# Nanobody variants against Massilimicrobiota Hsp90

The target is the molecular chaperone Hsp90 from Massilimicrobiota.

Target sequence: MNAKQLDEVVHKTQELIKTPTCCQELKEMAEKWLKSIGSENEALMTQQYMTELKEDIMPIDNLIAFASSKDGQIYFGESKAKEIVRHSQEIQAQGAQYCDCPACAIVEDILKTLEG

Starting nanobody, numbered sequentially along the chain: EVQLVESGGGLVQPGGSLRLSCAASGFTFSDYAMSWVRQAPGKGLEWIGRIKIRGTIYYNPSLKSLVTISRDNSKNTLYLQMNSLRAEDTATYYCARVAGLLRREDGGTYGVMDYWGQGTTVTVSS

Modelled complex:
């Protein structure tokens, strides 16, 4: 990862931490990663951050399956679950691989930069 | 195909201990967070906890003192250690693979589970 890519990920990570849909587990790892920048632990912490990002992001197929299930209808409520399925199918047809909530959108951008 | 098979259930006396196992196959076990969930007879599902890829564990606070989750990636196996068992711990225990995380309205995390085992039954009775 070059210096330009690193700067982009730092900026996106700071945005992610402020995002209302970012779960606490991801926020904690993101903060630890930011503290590691410029230290001898940066490379290790970057690998751990990538693992956490991949673990936490919601693949669009998984969201559709969950929102279509009995458990998903209980979790979201029936009306909301149906809306999520319709929206998710629409963006999937347009090429989305992941949930488009603000947190997942930022995580996808970060992963593309870290893997690129 | 993804398979999760729980074992180690059975009859145990109150105050006893039991270790449940969940054997995983059909996927790279070390790439996934895993959960334990239980269902007492006539009740809804009760989440027990989740172990993440890096080994960090999140427990249901009401059960944290009773259970310990662990994993052995070399054996593709998830474990649930239960101690000081009570009659109210009688349930079918399921392992499940975590497919992604959702933010709860209270700020906590909900792990979406895409594959479930068939469960193993624990009966705590004198």
């Amino acid at each position: 990862m070059n210096a330009k890519q690193l700067d982009e990920v730092v900026h996106k990570t700071q945005e992610l931490i402020k995002t209302p849909t970012c779960c606490q587990e991801l926020k904690e790892m993101a903060e630890k990663w930011l503290k590691s920048i410029g230290s001898e632990n940066e490379a290790l912490m970057t690998q751990q951050y990538m693992t956490e990002l991949k673990e936490d992001i919601m693949p669009i197929d998984n969201l559709i399956a969950f929102a279509s299930s009995k458990d998903g209808q209980i979790y979201f409520g029936e009306s909301k679950a149906k809306e999520i399925v319709r929206h998710s199918q629409e963006i999937q047809a347009q090429g989305a691989q992941y949930c488009d909530c603000p947190a997942c959108a930022i995580v996808e951008d970060i992963l593309k930069t870290l893997e690129g | 195909e993804v398979q999760l098979v729980e074992s180690g259930g059975g009859l145990v006396q109150p105050g006893g201990s039991l270790r449940l196992s969940c054997a995983a196959s059909g996927f790279t076990f070390s790439d996934y967070a895993m959960s334990w969930v239980r269902q007492a007879p006539g009740k809804g599902l009760e989440w027990i906890g989740r172990i993440k890829i890096r080994g960090t564990i999140y427990y249901n606070p009401s059960l944290k003192s009773l259970v310990t989750i662990s994993r052995d990636n070399s054996k593709n196996t998830l474990y649930l250690q239960m101690n000081s068992l009570r009659a109210e711990d009688t349930a079918t225990y399921y392992c499940a693979r975590v497919a992604g995380l959702l933010r709860r309205e209270d700020g906590g995390t909900y792990g979406v589970m895409d594959y479930w085992g068939q469960g193993t039954t624990v009966t705590v009775s004198s």

All structures and effects on binding described here are computed predictions, not measurements.

## T109M

As far as binding the target goes, T109M is predicted to be detrimental. In the starting nanobody, T109 of CDR3 lies against target C23 and E25. With methionine there, the binder cannot be placed reliably, perhaps because the longer side chain lacks room. Threonine stays.

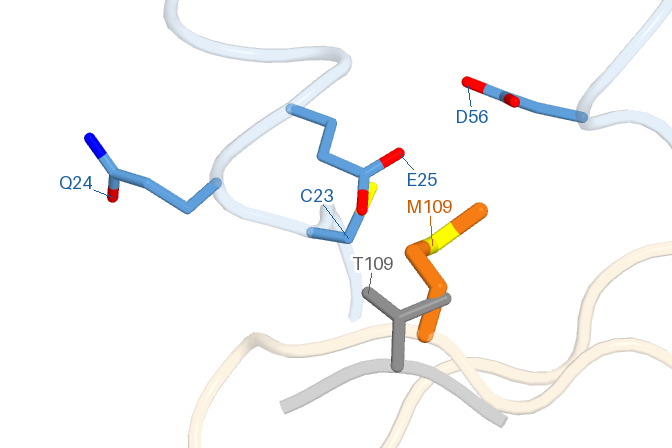
T109M beside target C23, Q24, E25 and D56, with the old side chain in gray, the new one in orange and target residues in blue. Each close-up shows one of several predicted models, with close polar atoms joined by dashes; the description keeps to bonds found in a majority of the models.

## R50M

Modeling suggests that R50M loosens binding relative to the starting design. R50 in CDR2 forms a salt bridge with target E25. Methionine keeps much of the length but has no charge, which may be why this candidate has no dependable binding pose.

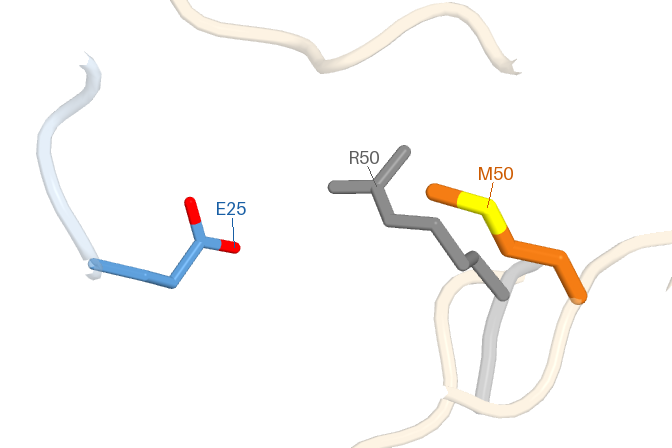
R50M beside target E25.

## Y58K

Predicted affinity with Y58K is compromised. The CDR2 tyrosine rests against target E25. Lysine could in principle pair with that acid, but the complex becomes uncertain, suggesting that the broad ring serves better here than another positive charge.

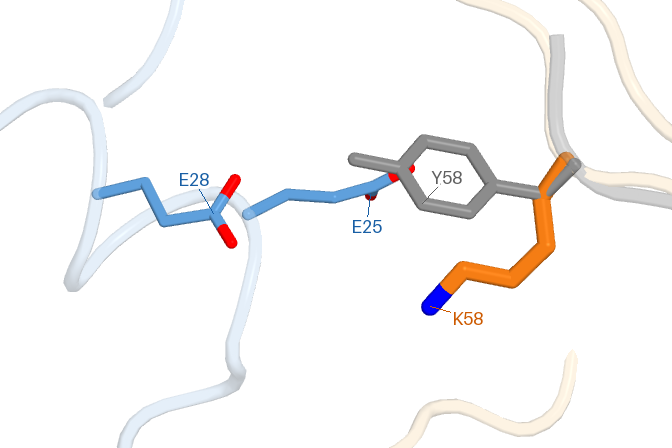
Y58K with target E25 and E28.

## Y110Q

For binding the target, Y110Q is predicted to be highly beneficial. Y110 in CDR3 touches target F66 and Y75, while glutamine keeps only the Y75 contact. Elsewhere, binder L101 gains contact with target C23, and binder A99 loses its backbone hydrogen bond to target N62. These small shifts do not explain so large a gain. The candidate becomes the best design so far, and Q110 is carried forward.

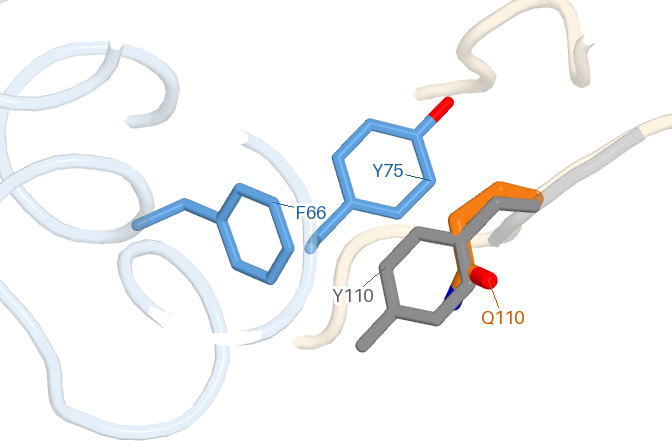
Y110Q with target F66 and Y75.

## R50N + R104V

Modeling suggests that R50N + R104V greatly loosens binding compared with the best design so far. Before the replacements, binder R50 pairs with target E25, while R104 in CDR3 only grazes target Y75. Afterward, no reliable arrangement emerges. Loss of the salt bridge is a plausible cause, in line with R50M, but the two effects cannot be separated.

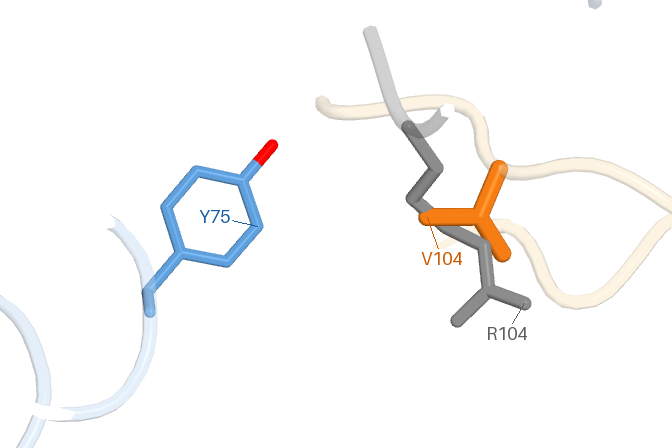
R104V near target Y75, with the variant laid onto the earlier design's pose.

## A33Y

Predicted affinity with A33Y is severely compromised. The methyl group of A33 in CDR1 sits against target E55. Tyrosine leaves the binder's placement unresolved, probably because its ring needs far more space than this spot offers.

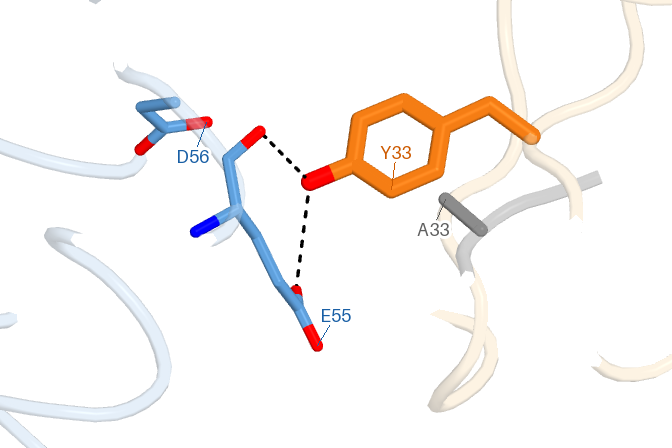
A33Y with target E55 and D56.

## I53L + V112L

In terms of binding, I53L + V112L is expected to be strongly detrimental. I53 in CDR2 contacts target T51 and E55, and its backbone hydrogen bonds to E55. V112 in CDR3 meets target M58 and F66. Both replacements remain hydrophobic, yet the candidate has no trustworthy pose. Side-chain shape may therefore matter at one or both sites.

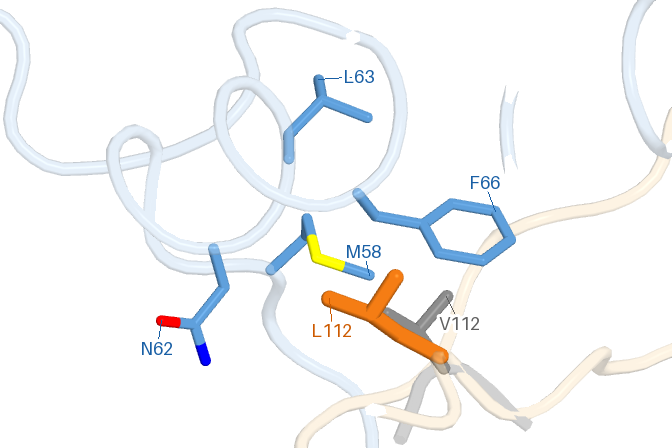
V112L with target M58, N62, L63 and F66.

## L102F

The modeled complex suggests that L102F weakens binding relative to the best design so far. L102 in CDR3 nestles among target M58, F66, Y75 and F76, a hydrophobic patch. Phenylalanine keeps these neighbors and also reaches target L63, while binder R54 loses its hydrogen bond to target Q48. The larger ring may shift how the binder sits, offsetting the added contact.

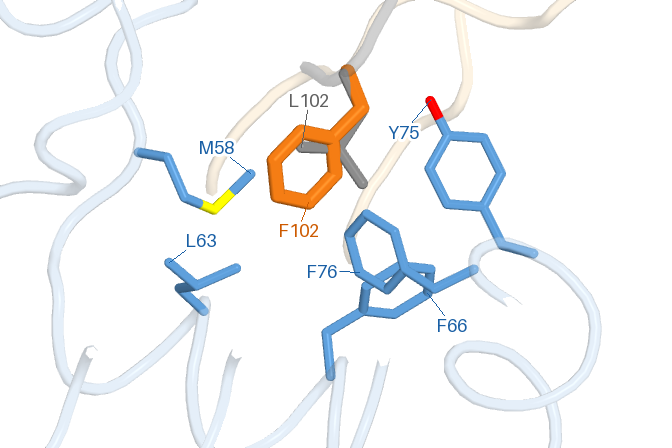
L102F among target M58, L63, F66, Y75 and F76.

## R54S + T109Y

Computed affinity for R54S + T109Y is badly compromised. R54 in CDR2 touches and hydrogen bonds to target Q48, and binder T109 adjoins target C23 and E25. The new complex is too uncertain to assign contacts. Crowding at 109 would fit the T109M result, although shortening residue 54 could also contribute.

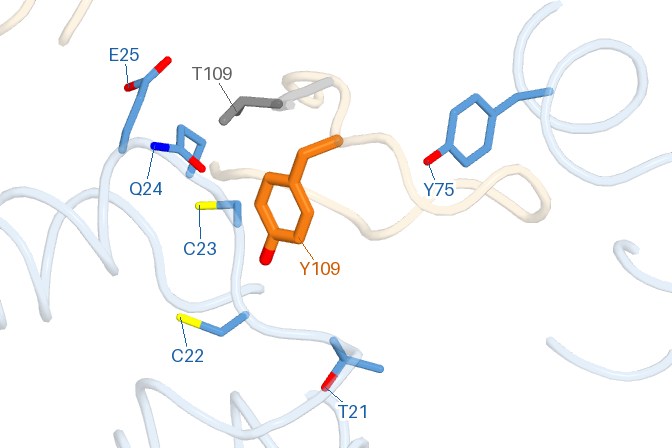
T109Y near target T21 through E25 and Y75, with the variant laid onto the earlier design's pose.

## L101D + T109V

As far as binding goes, L101D + T109V is predicted to be very detrimental. L101 in CDR3 contacts target C23, E25 and D56 and shares a backbone hydrogen bond with D56. The candidate cannot be positioned with confidence. Aspartate would bring a negative charge between target acids, and valine would remove the T109 hydroxyl near target E25. Either could be responsible.

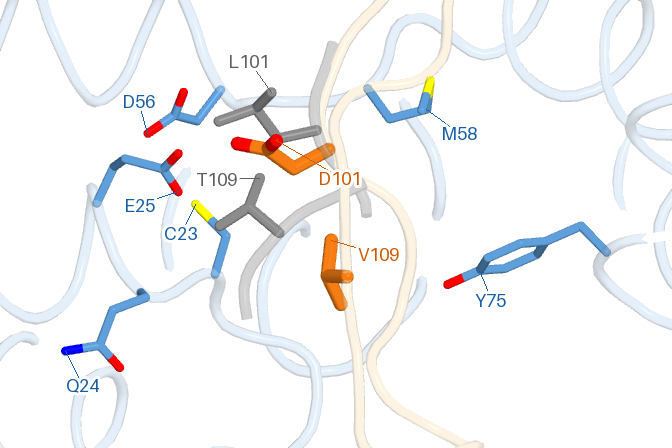
L101D + T109V with target C23, Q24, E25, D56, M58 and Y75.

## R54L

The modeled complex suggests that R54L tightens binding compared with the best design so far. Leucine gives up arginine's hydrogen bond to target Q48, but stays against that residue and adds contact with target T51. A compact nonpolar side chain seems to suit this face of the helix, where the threonine offers a methyl group. The best design so far now carries R54L + Y110Q.

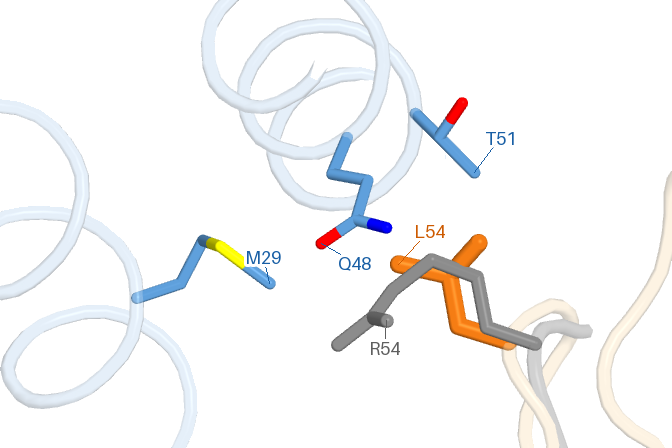
R54L with target M29, Q48 and T51.

## R50H + R103Q

Predicted affinity with R50H + R103Q is compromised. At binder position 50, the salt bridge to target E25 becomes a hydrogen bond. In CDR3, Q103 retains arginine's contacts with target T21, C22 and C23 and its backbone hydrogen bond to Y75, but bonds to the target backbone at Q24 instead of P20. Binder Y58 also gains a hydrogen bond to target E28. The lost charge pairing may outweigh these new bonds, though neither replacement is tested alone.

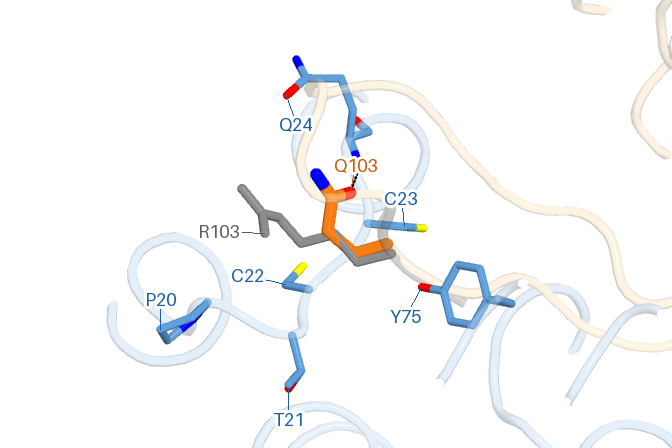
R103Q with target P20 through Q24 and Y75.

## Y58R

For target binding, Y58R is computed to be strongly detrimental. Where tyrosine leans on target E25, arginine only skims Q24 and E25. Binder K52 loses its salt bridges to target E25 and E55, and binder A33 loses contact with E55. Gains elsewhere, including hydrogen bonds from binder A99 to target N62 and binder R103 to target T21, apparently do not compensate. Together with Y58K, this suggests that the ring helps seat CDR2 in a way flexible cations cannot.

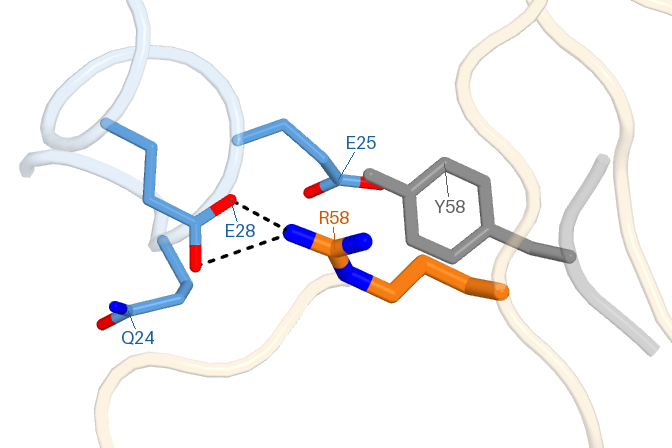
Y58R with target Q24, E25 and E28.

## L101I

The modeled complex suggests that L101I binds much more loosely than the best design so far. Leucine fits against target C23 and D56 and makes a backbone hydrogen bond with D56. Isoleucine lacks that bond and merely brushes target C23, E55, D56 and M58, while binder A33 loses its E55 contact. Branching closer to the backbone probably keeps the loop from settling in.

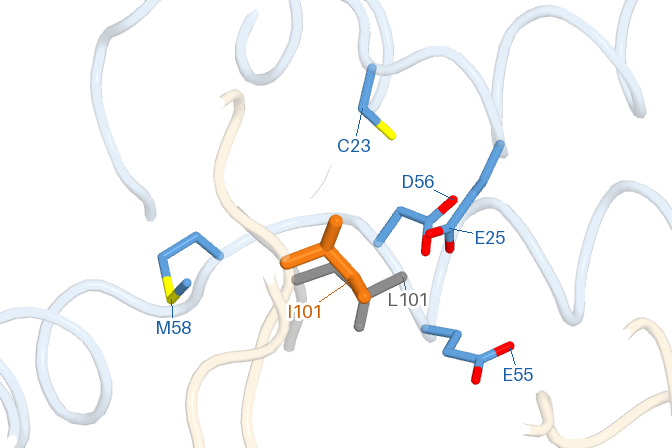
L101I with target C23, E25, E55, D56 and M58.

## L102F with L54 in place

Predicted affinity for L102F on this background is severely compromised. Phenylalanine again adds target L63 to leucine's contacts with M58, F66, Y75 and F76. This time, neighboring binder R103 loses its hydrogen bond to the backbone of target P20. On both backgrounds the extra contact comes with a lost bond elsewhere, suggesting that leucine is the better size for the patch.

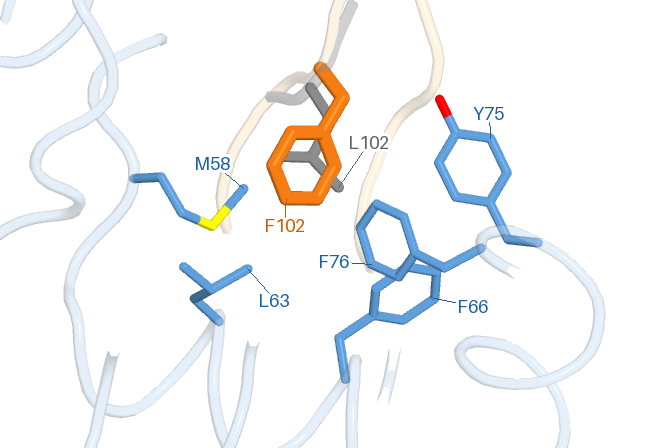
L102F in the L54 design, among target M58, L63, F66, Y75 and F76.

## I53A

As far as binding the target goes, I53A is predicted to be about neutral. Alanine loses the side-chain contacts with target T51 and E55 but keeps the backbone hydrogen bond to E55. Binder A99 trades close contact with target N62 for a backbone hydrogen bond, and binder G100 and D114 gain hydrogen bonds to target E55 and N62, respectively. These changes may balance out. The best design so far keeps isoleucine.

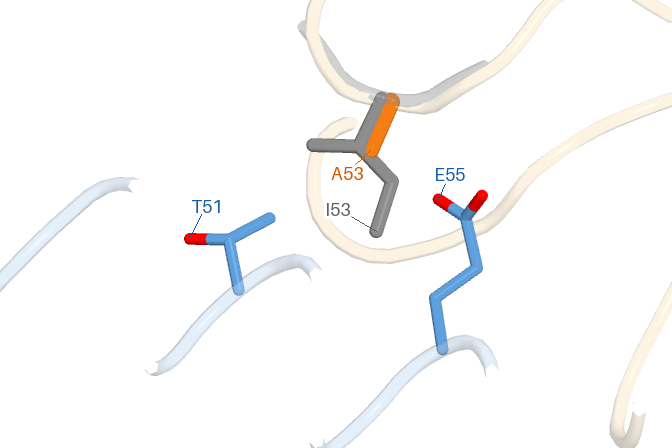
I53A with target T51 and E55.

## T109H

The modeled complex suggests that T109H greatly weakens binding relative to the best design so far. Threonine here touches and hydrogen bonds to target E25. Histidine does both and also reaches target Q24, but binder R103 loses contact with target C22 and C23. As with methionine, bulk is a likely problem, in this case possibly displacing another part of CDR3.

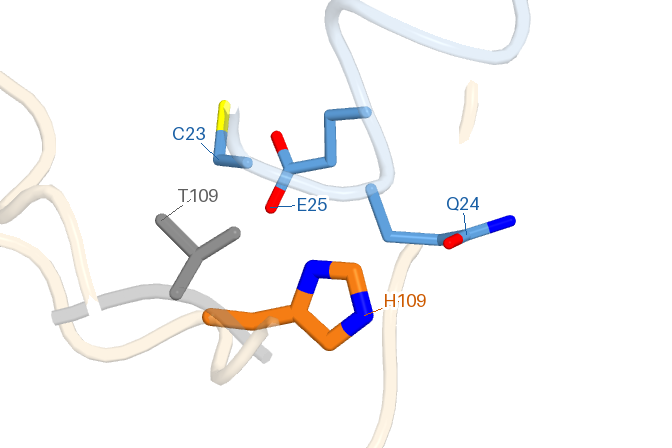
T109H with target C23, Q24 and E25.

## A99R + Q110Y

Predicted affinity with A99R + Q110Y is improved. A99 in CDR3 touches only target N62, whereas arginine lies along target P59, forms a salt bridge with D61 and hydrogen bonds to N62 through its backbone. The restored binder Y110 contacts target F66 and Y75, as Q110 also does on this background, and binder R103 loses contact with target C22. The new charge pair is a plausible source of the gain, but A99R is not tested alone. Both replacements are kept.

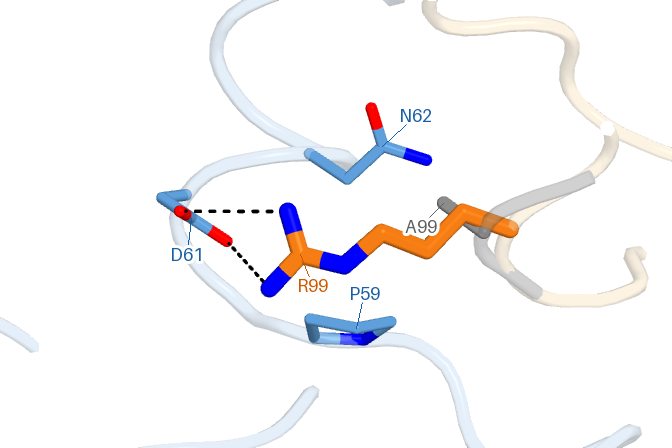
A99R with target P59, D61 and N62.

## The final design: R54L + A99R

This last candidate is the best overall. With position 110 back to tyrosine, it differs from the start by R54L + A99R. It is predicted to bind far better than the start, and its interface is modeled with confidence.

Final sequence: EVQLVESGGGLVQPGGSLRLSCAASGFTFSDYAMSWVRQAPGKGLEWIGRIKILGTIYYNPSLKSLVTISRDNSKNTLYLQMNSLRAEDTATYYCARVRGLLRREDGGTYGVMDYWGQGTTVTVSS

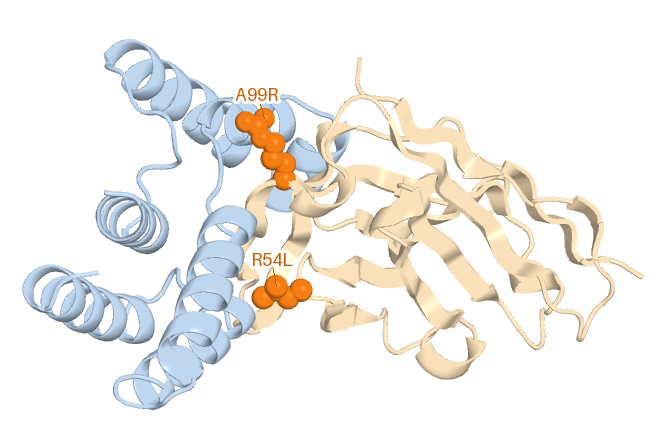
The whole final complex, with the target in pale blue, the binder in pale orange and the side chains that differ from the start as orange spheres.

## What this target wants from a binder

The predictions favor positive charges placed where they can pair with the target's acids. Binder R50 meets E25, K52 meets E25, E52, E55 and D56, and R99 reaches D61. Charge is not favored everywhere: leucine does better than arginine at 54, and tyrosine better than lysine or arginine at 58.

The target's hydrophobic patch of M58, F66, Y75 and F76 is covered by binder L102, V112 and Y110. Position 110 is less settled, since glutamine is strongly favored in the starting design and tyrosine returns only alongside R99. Binder L101 and residue 53 supply backbone hydrogen bonds to target D56 and E55, and R103 bonds to the backbone of target P20. Position 101 favors leucine even over isoleucine, while 53 tolerates alanine.

The predictions argue against large side chains at 33 and 109, phenylalanine at 102 and loss of the charge at 50. An added contact is of little use when it unsettles interactions elsewhere.